Designing a minibinder against a VOC family protein

A phenylalanine on a helix of the target, a VOC family protein from Actinomycetota, forms a nonpolar patch with a nearby leucine, valine and proline. Around it lie charged side chains and a histidine-bearing loop. A 66-residue minibinder is modelled with its first helix across this site. Every structure and binding outcome here is a computed prediction, and none comes from an assay.

Target sequence: MGFVLNHVSIVAHDLETSLRFYVDELELERLPTPDFGYPVAWLQAGSCQVHLFERPGEPPSHAHFALEITEFMPVYRRMKELGVLDHTTFGNAMFELPDGGIQMYVRDPAGNLVELDHPDASTIPRDEVPEYMRLADLRPQEGEAAQATLWHGR

Starting binder: MKMTKKELKSLLRVIKYDAKVLKLKGKMSESEAKFVLDAVENYRKTGKNSEKFEKAISLVKKVLKQ

A model of the two together, with the target as the first chain:
């Protein structure tokens, strides 16, 4: 038995604002949290946790984690209305991957990069999503690259 | 108002996010949200008119408590 990813820890600039993002918008569940003597919240995301701790400063520009989303269009519309899509770090806010899924990049209220993934890009009305891009259109996906998937063993 | 550049960037991001949420929920009018976003952006660019900036922050925090 090897190691299993247990949680990620990221900064919040204002814990309540970050909770409005992760709990109200993304529907992560709040968990009991130890008293660390400063604002911290532990959230459940499937089998892993997301930990928010209040600290000033800019998070790393490229480091990120990903959350799976059940419905792409409602989340996309909400993230676009909130103005949080990240168009620059990887050159586009979203990419269809060889496995037929789609990944979308956003910045939370503290500037953490977060990836939102949906397994079936075929459901997306492309005329309503001007940001839509296929990775294969930028770089042909061949051999082992064409076999890559975010859903390994699922 | 005296704060580091880093602290200002963090505060601006938080206030902009919350103003947009409040507008989308109907708790802040389009004109109120525009006031907040304009005041924040002007202060970011110029460092001037901190009075409007502080009023914008206060408005967002007041509405959040409702």
């Amino acid at each position: 038995m090897g190691f299993v990813l247990n949680h990620v820890s990221i900064v919040a600039h204002d814990l309540e604002t970050s909770l409005r993002f992760y709990v109200d918008e993304l529907e992560l569940e709040r968990l009991p949290t130890p008293d660390f003597g400063y604002p911290v919240a532990w959230l459940q995301a499937g089998s892993c946790q997301v930990h928010l701790f209040e600290r000033p400063g800019e998070p790393p520009s490229h480091a990120h984690f990903a959350l799976e989303i059940t419905e792409f269009m409602p989340v996309y519309r909400r993230m676009k209305e909130l103005g949080v899509l990240d168009h620059t770090t990887f050159g586009n806010a979203m990419f269809e991957l060889p496995d037929g899924g789609i990944q979308m990049y956003v910045r939370d209220p503290a500037g953490n990069l977060v990836e939102l993934d949906h397994p079936d890009a075929s459901t997306i009305p492309r005329d309503e999503v001007p940001e839509y891009m296929r990775l294969a259109d930028l770089r042909p996906q061949e051999g082992e690259a064409a076999q890559a998937t975010l859903w390994h063993g699922r | 108002m005296k704060m580091t550049k880093k602290e200002l960037k963090s505060l601006l991001r938080v206030i902009k996010y919350d103003a947009k949420v409040l507008k989308l929920k109907g708790k802040m009018s389009e004109s109120e949200a525009k006031f907040v976003l304009d005041a924040v952006e002007n202060y970011r660019k110029t460092g001037k008119n901190s009075e409007k900036f502080e009023k914008a922050i206060s408005l967002v925090k007041k509405v959040l408590k409702q």

Each mutant is made from, and compared with, the parent, meaning the best design so far. Residues belong to the binder unless marked as the target's.

If valine 14 to glutamine, aspartate 18 to asparagine and leucine 24 to glutamate were adopted, would they be worth keeping?

Prediction: No, binding declines sharply. In the parent's first helix, Val14 rests on target Asp14 and Thr17, Asp18 pairs with target Arg20, and Leu24 lies against target Glu81 and Leu82. The mutant cannot be placed reliably. Losing a salt bridge and putting an acid beside Glu81 could both hurt, but the effects cannot be separated.

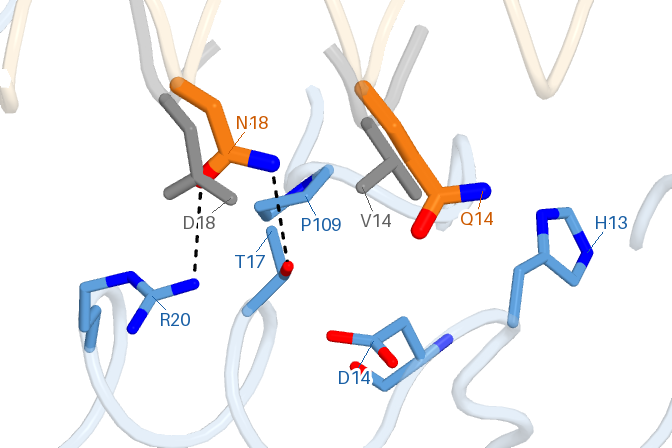
Valine 14 to glutamine and aspartate 18 to asparagine near target Asp14, Thr17 and Arg20, with old side chains gray, new ones orange and target residues blue. Throughout, dashed lines are the polar contacts of just the one model drawn; the text goes by what most predictions agree on, which may be fewer bonds.

How do arginine 13 to tyrosine and tyrosine 17 to phenylalanine change binding?

Prediction: They erode it badly, leaving no dependable model of the complex. Arg13 normally forms a salt bridge with target Glu58 and a hydrogen bond to the backbone of target Ala110. Tyr17 sits among target Thr17, Phe21, Leu82, Val84 and Pro109. Phenylalanine keeps the ring and drops the hydroxyl, but this pair cannot show whether the hydroxyl matters.

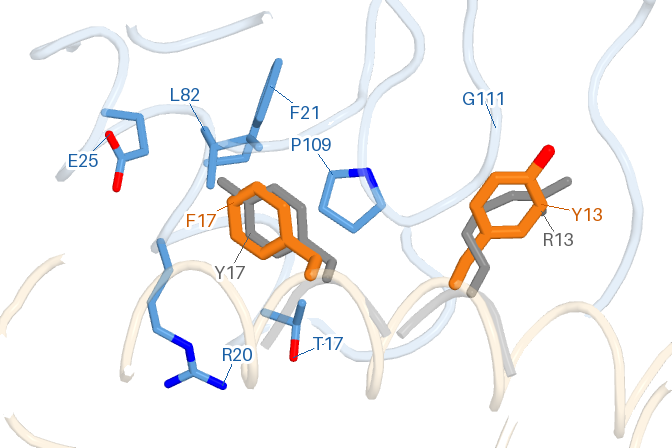
Tyrosine 17 to phenylalanine and arginine 13 to tyrosine, with target Phe21, Leu82, Pro109 and Gly111.

Is lysine 55 to glutamate a neutral change as far as binding goes?

Prediction: Yes, about neutral. Position 55, on the third helix, has no lasting contact with the target in either form, which probably explains why reversing its charge does so little. The parent stays.

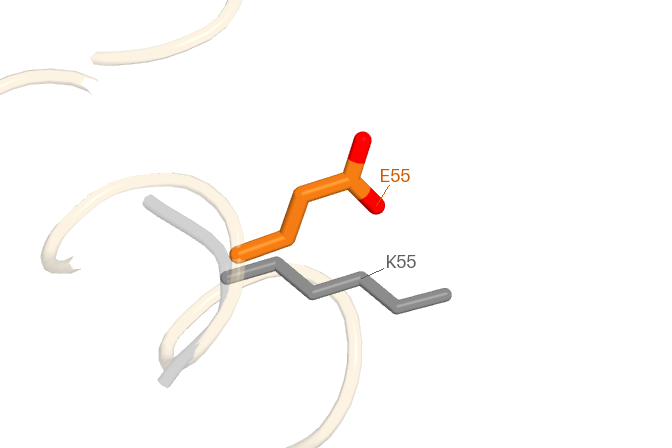
Lysine 55 to glutamate, with no target residue near enough to draw.

Would arginine 13 to tyrosine with valine 14 to histidine be worth keeping?

Prediction: No, binding falls steeply, and the mutant's placement is uncertain. Rings replace both the flexible arginine that reaches target Glu58 and the small valine against target Asp14 and Thr17. They may be too bulky for this close-fitting stretch.

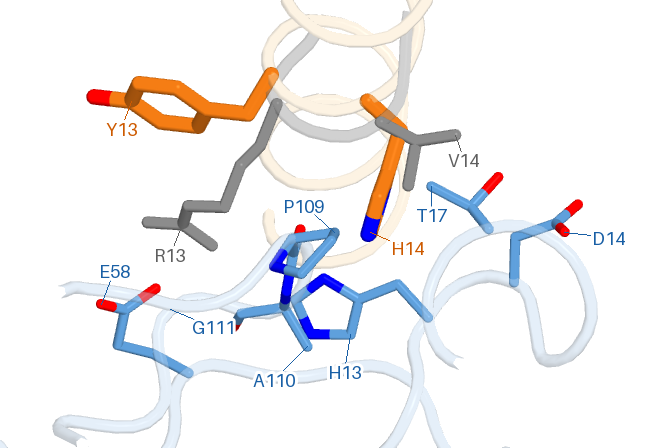
Arginine 13 to tyrosine and valine 14 to histidine, overlaid on the parent's pose near target His13, Asp14, Thr17 and Glu58.

What do lysine 9 to leucine, tyrosine 17 to lysine and leucine 24 to methionine do to binding?

Prediction: They weaken it greatly. Leucine cannot keep Lys9's salt bridge to target Glu58, and lysine puts a charge where Tyr17 meets the nonpolar patch. Methionine is a milder swap beside target Leu82. Losing the ring is a plausible cause, though there is no trustworthy pose to check.

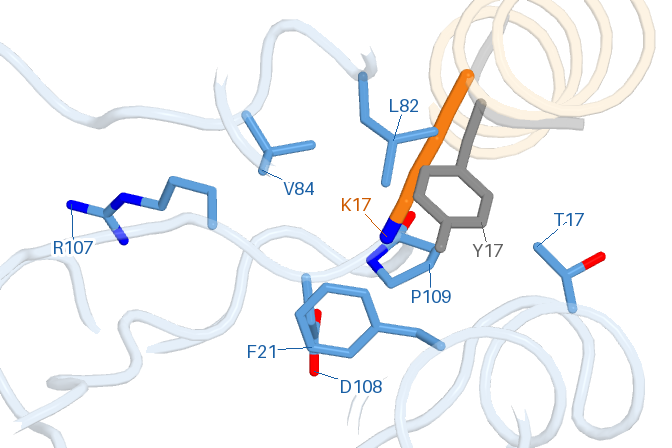
Tyrosine 17 to lysine, overlaid on the parent's pose near target Phe21, Leu82, Val84 and Pro109.

Are valine 14 to tryptophan and tyrosine 17 to aspartate neutral together?

Prediction: No, they are strongly detrimental, and no clear binding arrangement emerges. Tryptophan may crowd target Asp14 and Thr17, where valine fits, while a short, charged aspartate is unlikely to cover target Phe21 and Pro109 as tyrosine does.

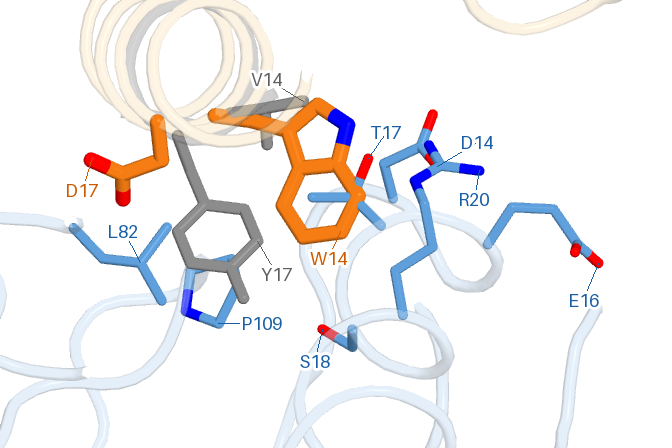
Tyrosine 17 to aspartate and valine 14 to tryptophan, overlaid on the parent's pose near target Asp14, Thr17 and Pro109.

If arginine 13 to methionine were adopted alone, would it be worth keeping?

Prediction: Not especially; binding barely changes, and the parent stays. Met13 gives up the salt bridge to target Glu58 and the backbone hydrogen bond, and lies against target His13 and Ala110. Glu7 and Lys9 gain contact with target Pro56 and Glu58, respectively, while Lys6 comes near the like-charged target Arg55. A long, flexible side chain seems sufficient here, even without a charge.

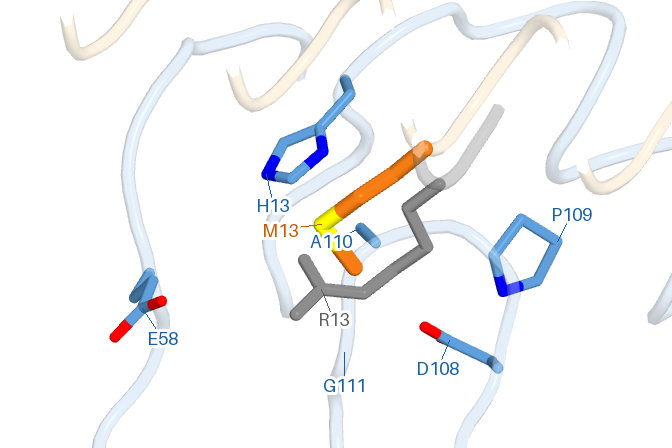
Arginine 13 to methionine, with target His13, Glu58, Pro109 and Ala110.

How do lysine 6 to valine and asparagine 49 to leucine change binding?

Prediction: They boost it, and this mutant becomes the parent. Lys6 touches target Gly57, whereas Val6 settles on target Pro56. Glu7 and Ser10 also meet that proline, and Ser10 gains a hydrogen bond to the Gly57 backbone, although Lys9 loses its salt bridge. Loop position 49 stays off the interface. A closer fit to the target loop may explain the gain, but neither edit is tested alone.

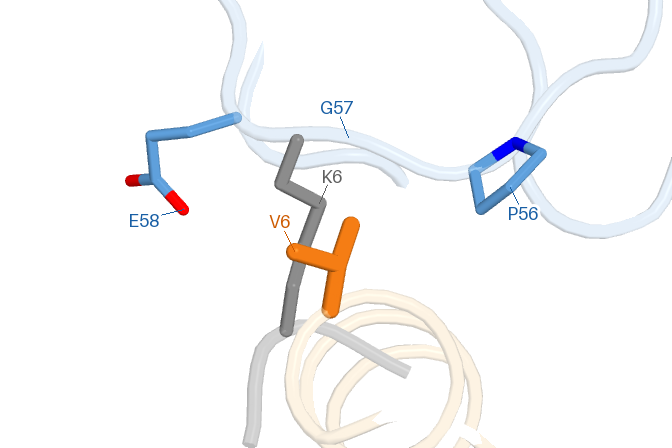
Lysine 6 to valine, with target Pro56, Gly57 and Glu58.

Is the combination of serine 10 to isoleucine, arginine 13 to threonine and valine 21 to alanine neutral?

Prediction: No, it is highly detrimental, and the model cannot settle on a pose. Isoleucine lacks the hydroxyl suited to Ser10's hydrogen bonding beside target His13 and Gly57. Threonine has far less reach than arginine or methionine. Val21 only grazes target Leu82, so the other edits seem likelier causes.

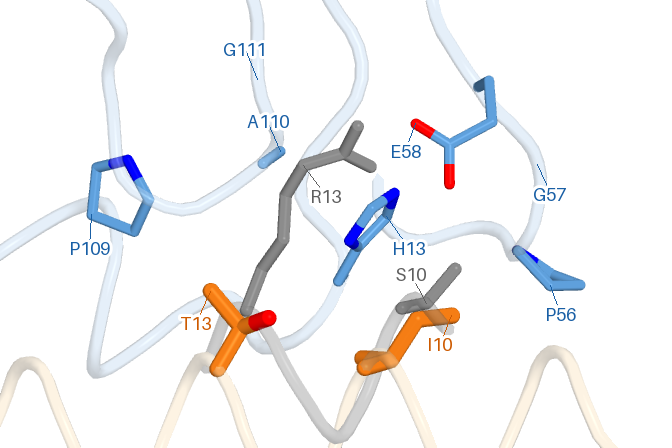
Arginine 13 to threonine and serine 10 to isoleucine, with target His13, Gly57, Glu58 and Ala110.

Would leucine 24 to alanine be worth keeping?

Prediction: Not especially; binding is much the same, so the edit is not carried forward. Ala24 still touches target Glu81 but no longer reaches target Leu82, and Arg13 leaves target Gly111. Val21 takes up contact with Leu82, while Lys9 and Lys25 form salt bridges with target Glu58 and Glu25, respectively. These gains may offset the smaller side chain.

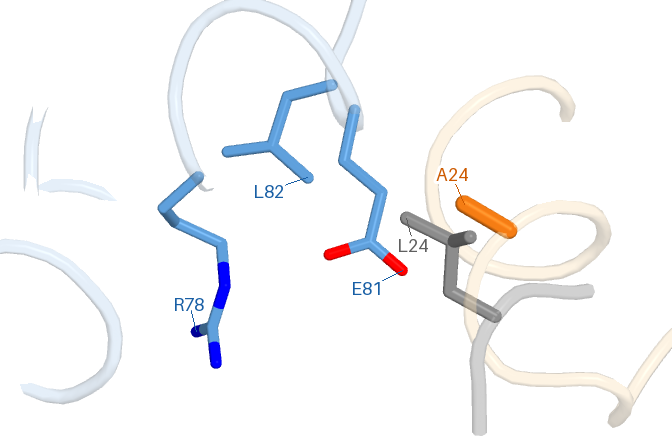
Leucine 24 to alanine, with target Arg78, Glu81 and Leu82.

What does leucine 12 to alanine do to binding?

Prediction: It improves it, giving a new parent. Neither residue at this first-helix position holds a contact with the target. Elsewhere, Lys9 regains its salt bridge to target Glu58 and Leu64 leaves target Arg20. The effect appears indirect, perhaps through how the helix sits, and the contacts do not fully explain it.

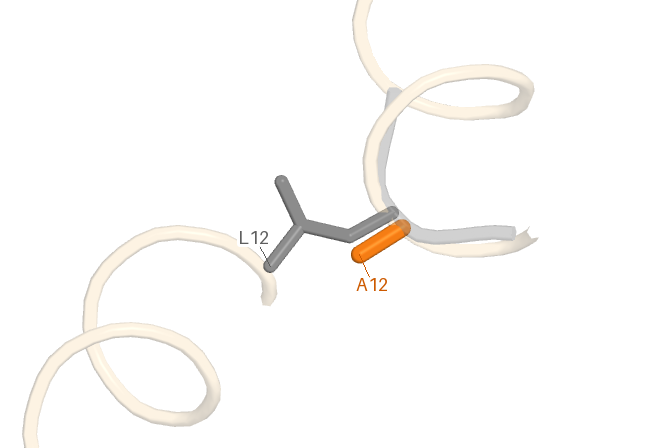
Leucine 12 to alanine, with no target residue close enough to show.

Are tyrosine 17 to glutamate and valine 21 to isoleucine a neutral pair?

Prediction: No, binding suffers heavily, and the complex cannot be modelled with confidence. Isoleucine adds only a little bulk at the edge of target Leu82. Glutamate is the more suspect edit, since it trades the ring lying on target Phe21, Val84 and Pro109 for a charge that prefers water.

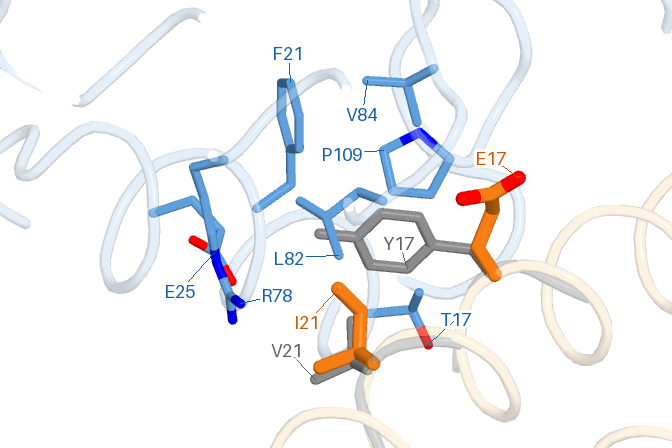
Tyrosine 17 to glutamate and valine 21 to isoleucine, overlaid on the parent's pose near target Phe21, Leu82, Val84 and Pro109.

If serine 10 to tyrosine, valine 14 to histidine and aspartate 18 to asparagine were adopted, would they be worth keeping?

Prediction: No, binding declines greatly. Tyr10 keeps the backbone hydrogen bond to target Gly57 but loses the one to target His13. His14 bonds to the backbone of target Asp14 but leaves target Thr17. Asn18 still hydrogen-bonds to Thr17, without the salt bridge to target Arg20. Val6 and Glu7 come away from target Pro56, suggesting that the larger side chains displace the helix.

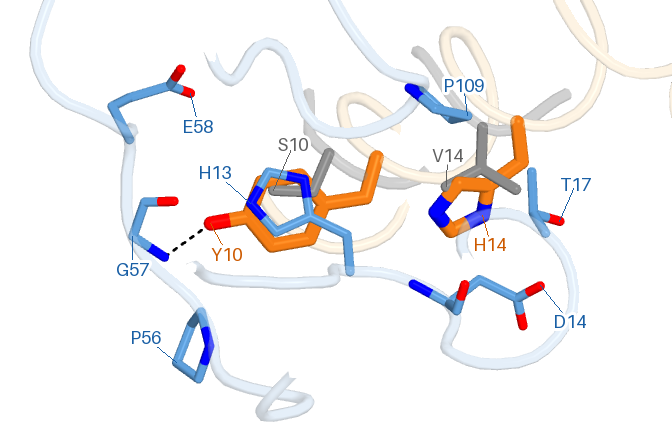
Serine 10 to tyrosine and valine 14 to histidine, with target His13, Asp14, Thr17 and Pro56.

How do lysine 23 to glutamate, methionine 28 to leucine and lysine 55 to glutamate change binding?

Prediction: They strengthen it, and all three pass into the new parent. These positions, in the first helix, a loop and the third helix, have no persistent target contact before or after. At target Leu82, Lys20 exchanges a backbone hydrogen bond for packing, and Tyr17 loses contact. This hardly accounts for the gain. The edit at 55 was neutral alone in an earlier parent, so the others, or the combination, may act through the binder's fold or charge.

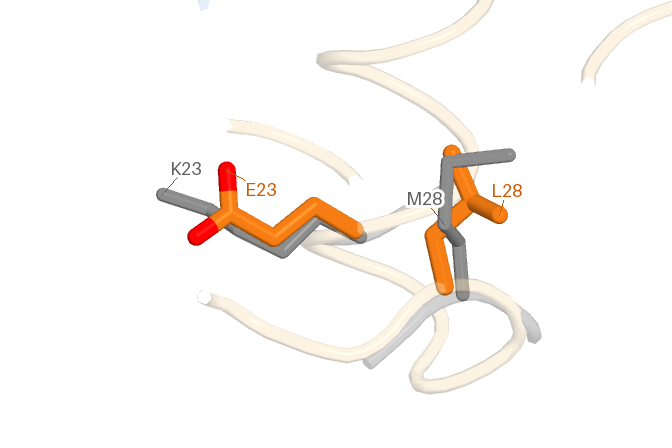
Lysine 23 to glutamate and methionine 28 to leucine, with no target residue within drawing range.

Are valine 6 to methionine and lysine 20 to leucine neutral together?

Prediction: No, they are very detrimental. Met6 keeps contact with target Pro56 and adds target Gly57, while Leu20 only brushes the target Leu82 that lysine lies against. Lysine's longer chain may reach that residue better, but such modest contact changes do not explain so large a drop.

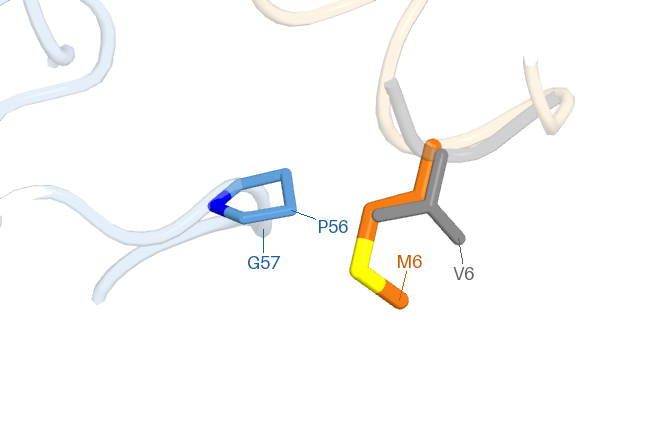
Valine 6 to methionine, with target Pro56 and Gly57.

Would valine 6 to leucine with valine 14 to lysine be worth keeping?

Prediction: No, binding is far weaker. Leu6 shifts from target Pro56 to Gly57 and Glu58. Glu7 and Ser10 also leave the proline, and Ser10 loses its backbone hydrogen bond. Lys14 keeps touching target Asp14 and Thr17, but loses target His13 and brings its positive charge near target Arg20. Repulsion and a looser fit to the loop may both contribute.

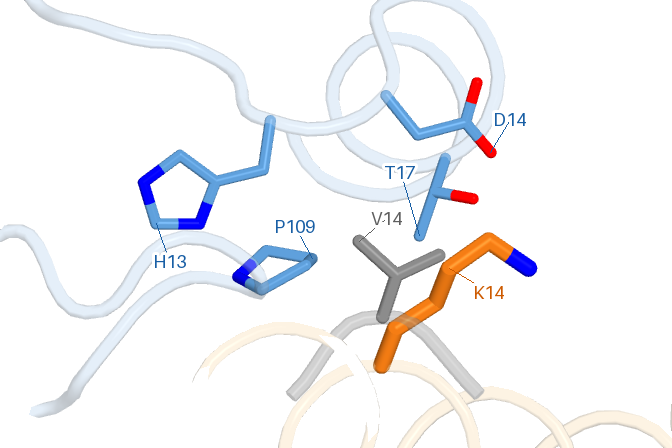
Valine 14 to lysine, with target His13, Asp14, Thr17 and Pro109.

What does aspartate 18 to glutamine do to binding?

Prediction: It erodes it. Gln18 retains the hydrogen bond to target Thr17, but loses the packing against it and the salt bridge to target Arg20. As the only edit, it suggests that a short acid is valuable here, in keeping with the poor showing of both mutants carrying Asn18.

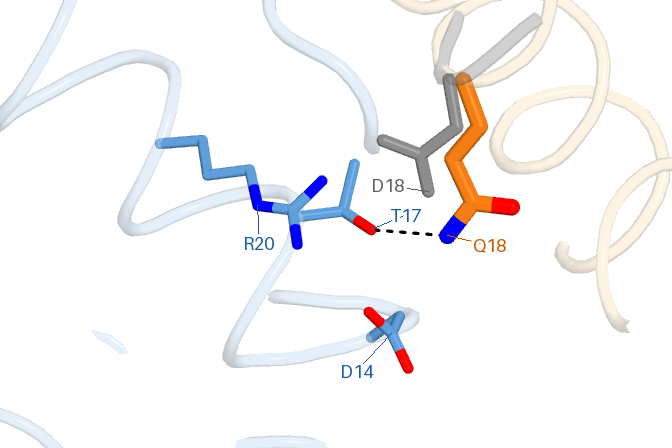
Aspartate 18 to glutamine, with target Asp14, Thr17 and Arg20.

Is lysine 9 to glutamine a neutral change?

Prediction: Yes, essentially neutral, and the parent stays. Gln9 loses the salt bridge to target Glu58 and finds no other regular partner. That bridge comes and goes among earlier mutants and may add little, as is common for charge pairs exposed to water.

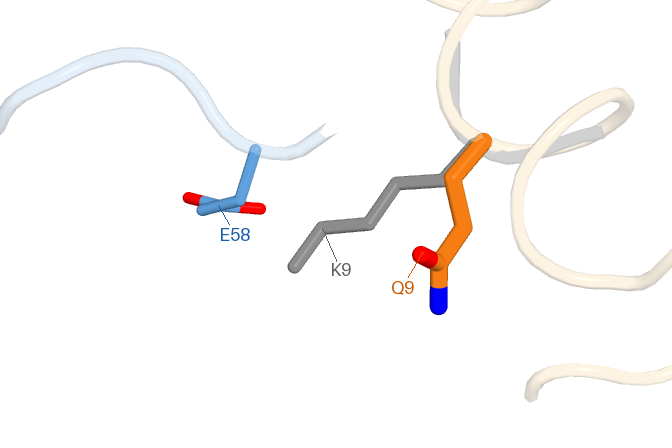
Lysine 9 to glutamine, with target Glu58.

The best design overall carries lysine 6 to valine, leucine 12 to alanine, lysine 23 to glutamate, methionine 28 to leucine, asparagine 49 to leucine and lysine 55 to glutamate. It is predicted to bind far better than the start, with a confidently modelled interface.

Final binder: MKMTKVELKSLARVIKYDAKVLELKGKLSESEAKFVLDAVENYRKTGKLSEKFEEAISLVKKVLKQ

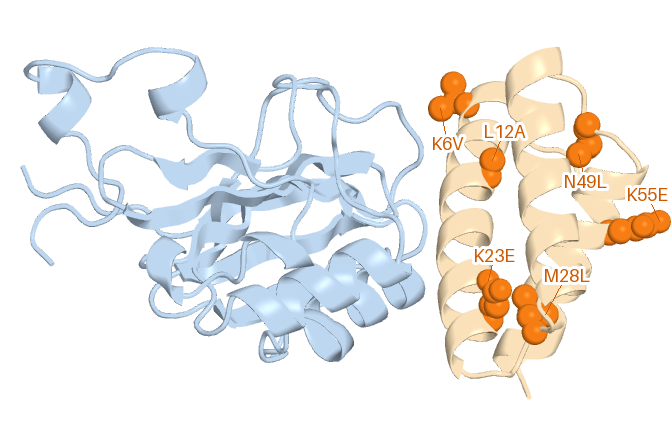
The whole final complex, with the target pale blue, the binder pale orange and side chains that differ from the start as orange spheres.

What does this target want from a binder?

The predictions favor a helix with a short acid at 18, pairing with target Arg20 and hydrogen-bonding to target Thr17. They favor tyrosine at 17 over target Phe21, Val84 and Pro109, a compact valine at 14 against target His13, Asp14 and Thr17, and a small hydrogen-bonding serine at 10 beside target His13 and Gly57. Valine at 6 suits target Pro56, and lysine at 20 suits target Leu82. Apart from position 18, these preferences are inferred from combined edits.

Position 13 accepts a long, flexible arginine or methionine, position 24 tolerates alanine, and either salt bridge to target Glu58 can be given up singly. Edits away from the interface, such as alanine at 12, can also help. The predictions argue against charge at 17, bulky side chains at 10 or 14, a positive charge near target Arg20, and removing the acid that pairs with it.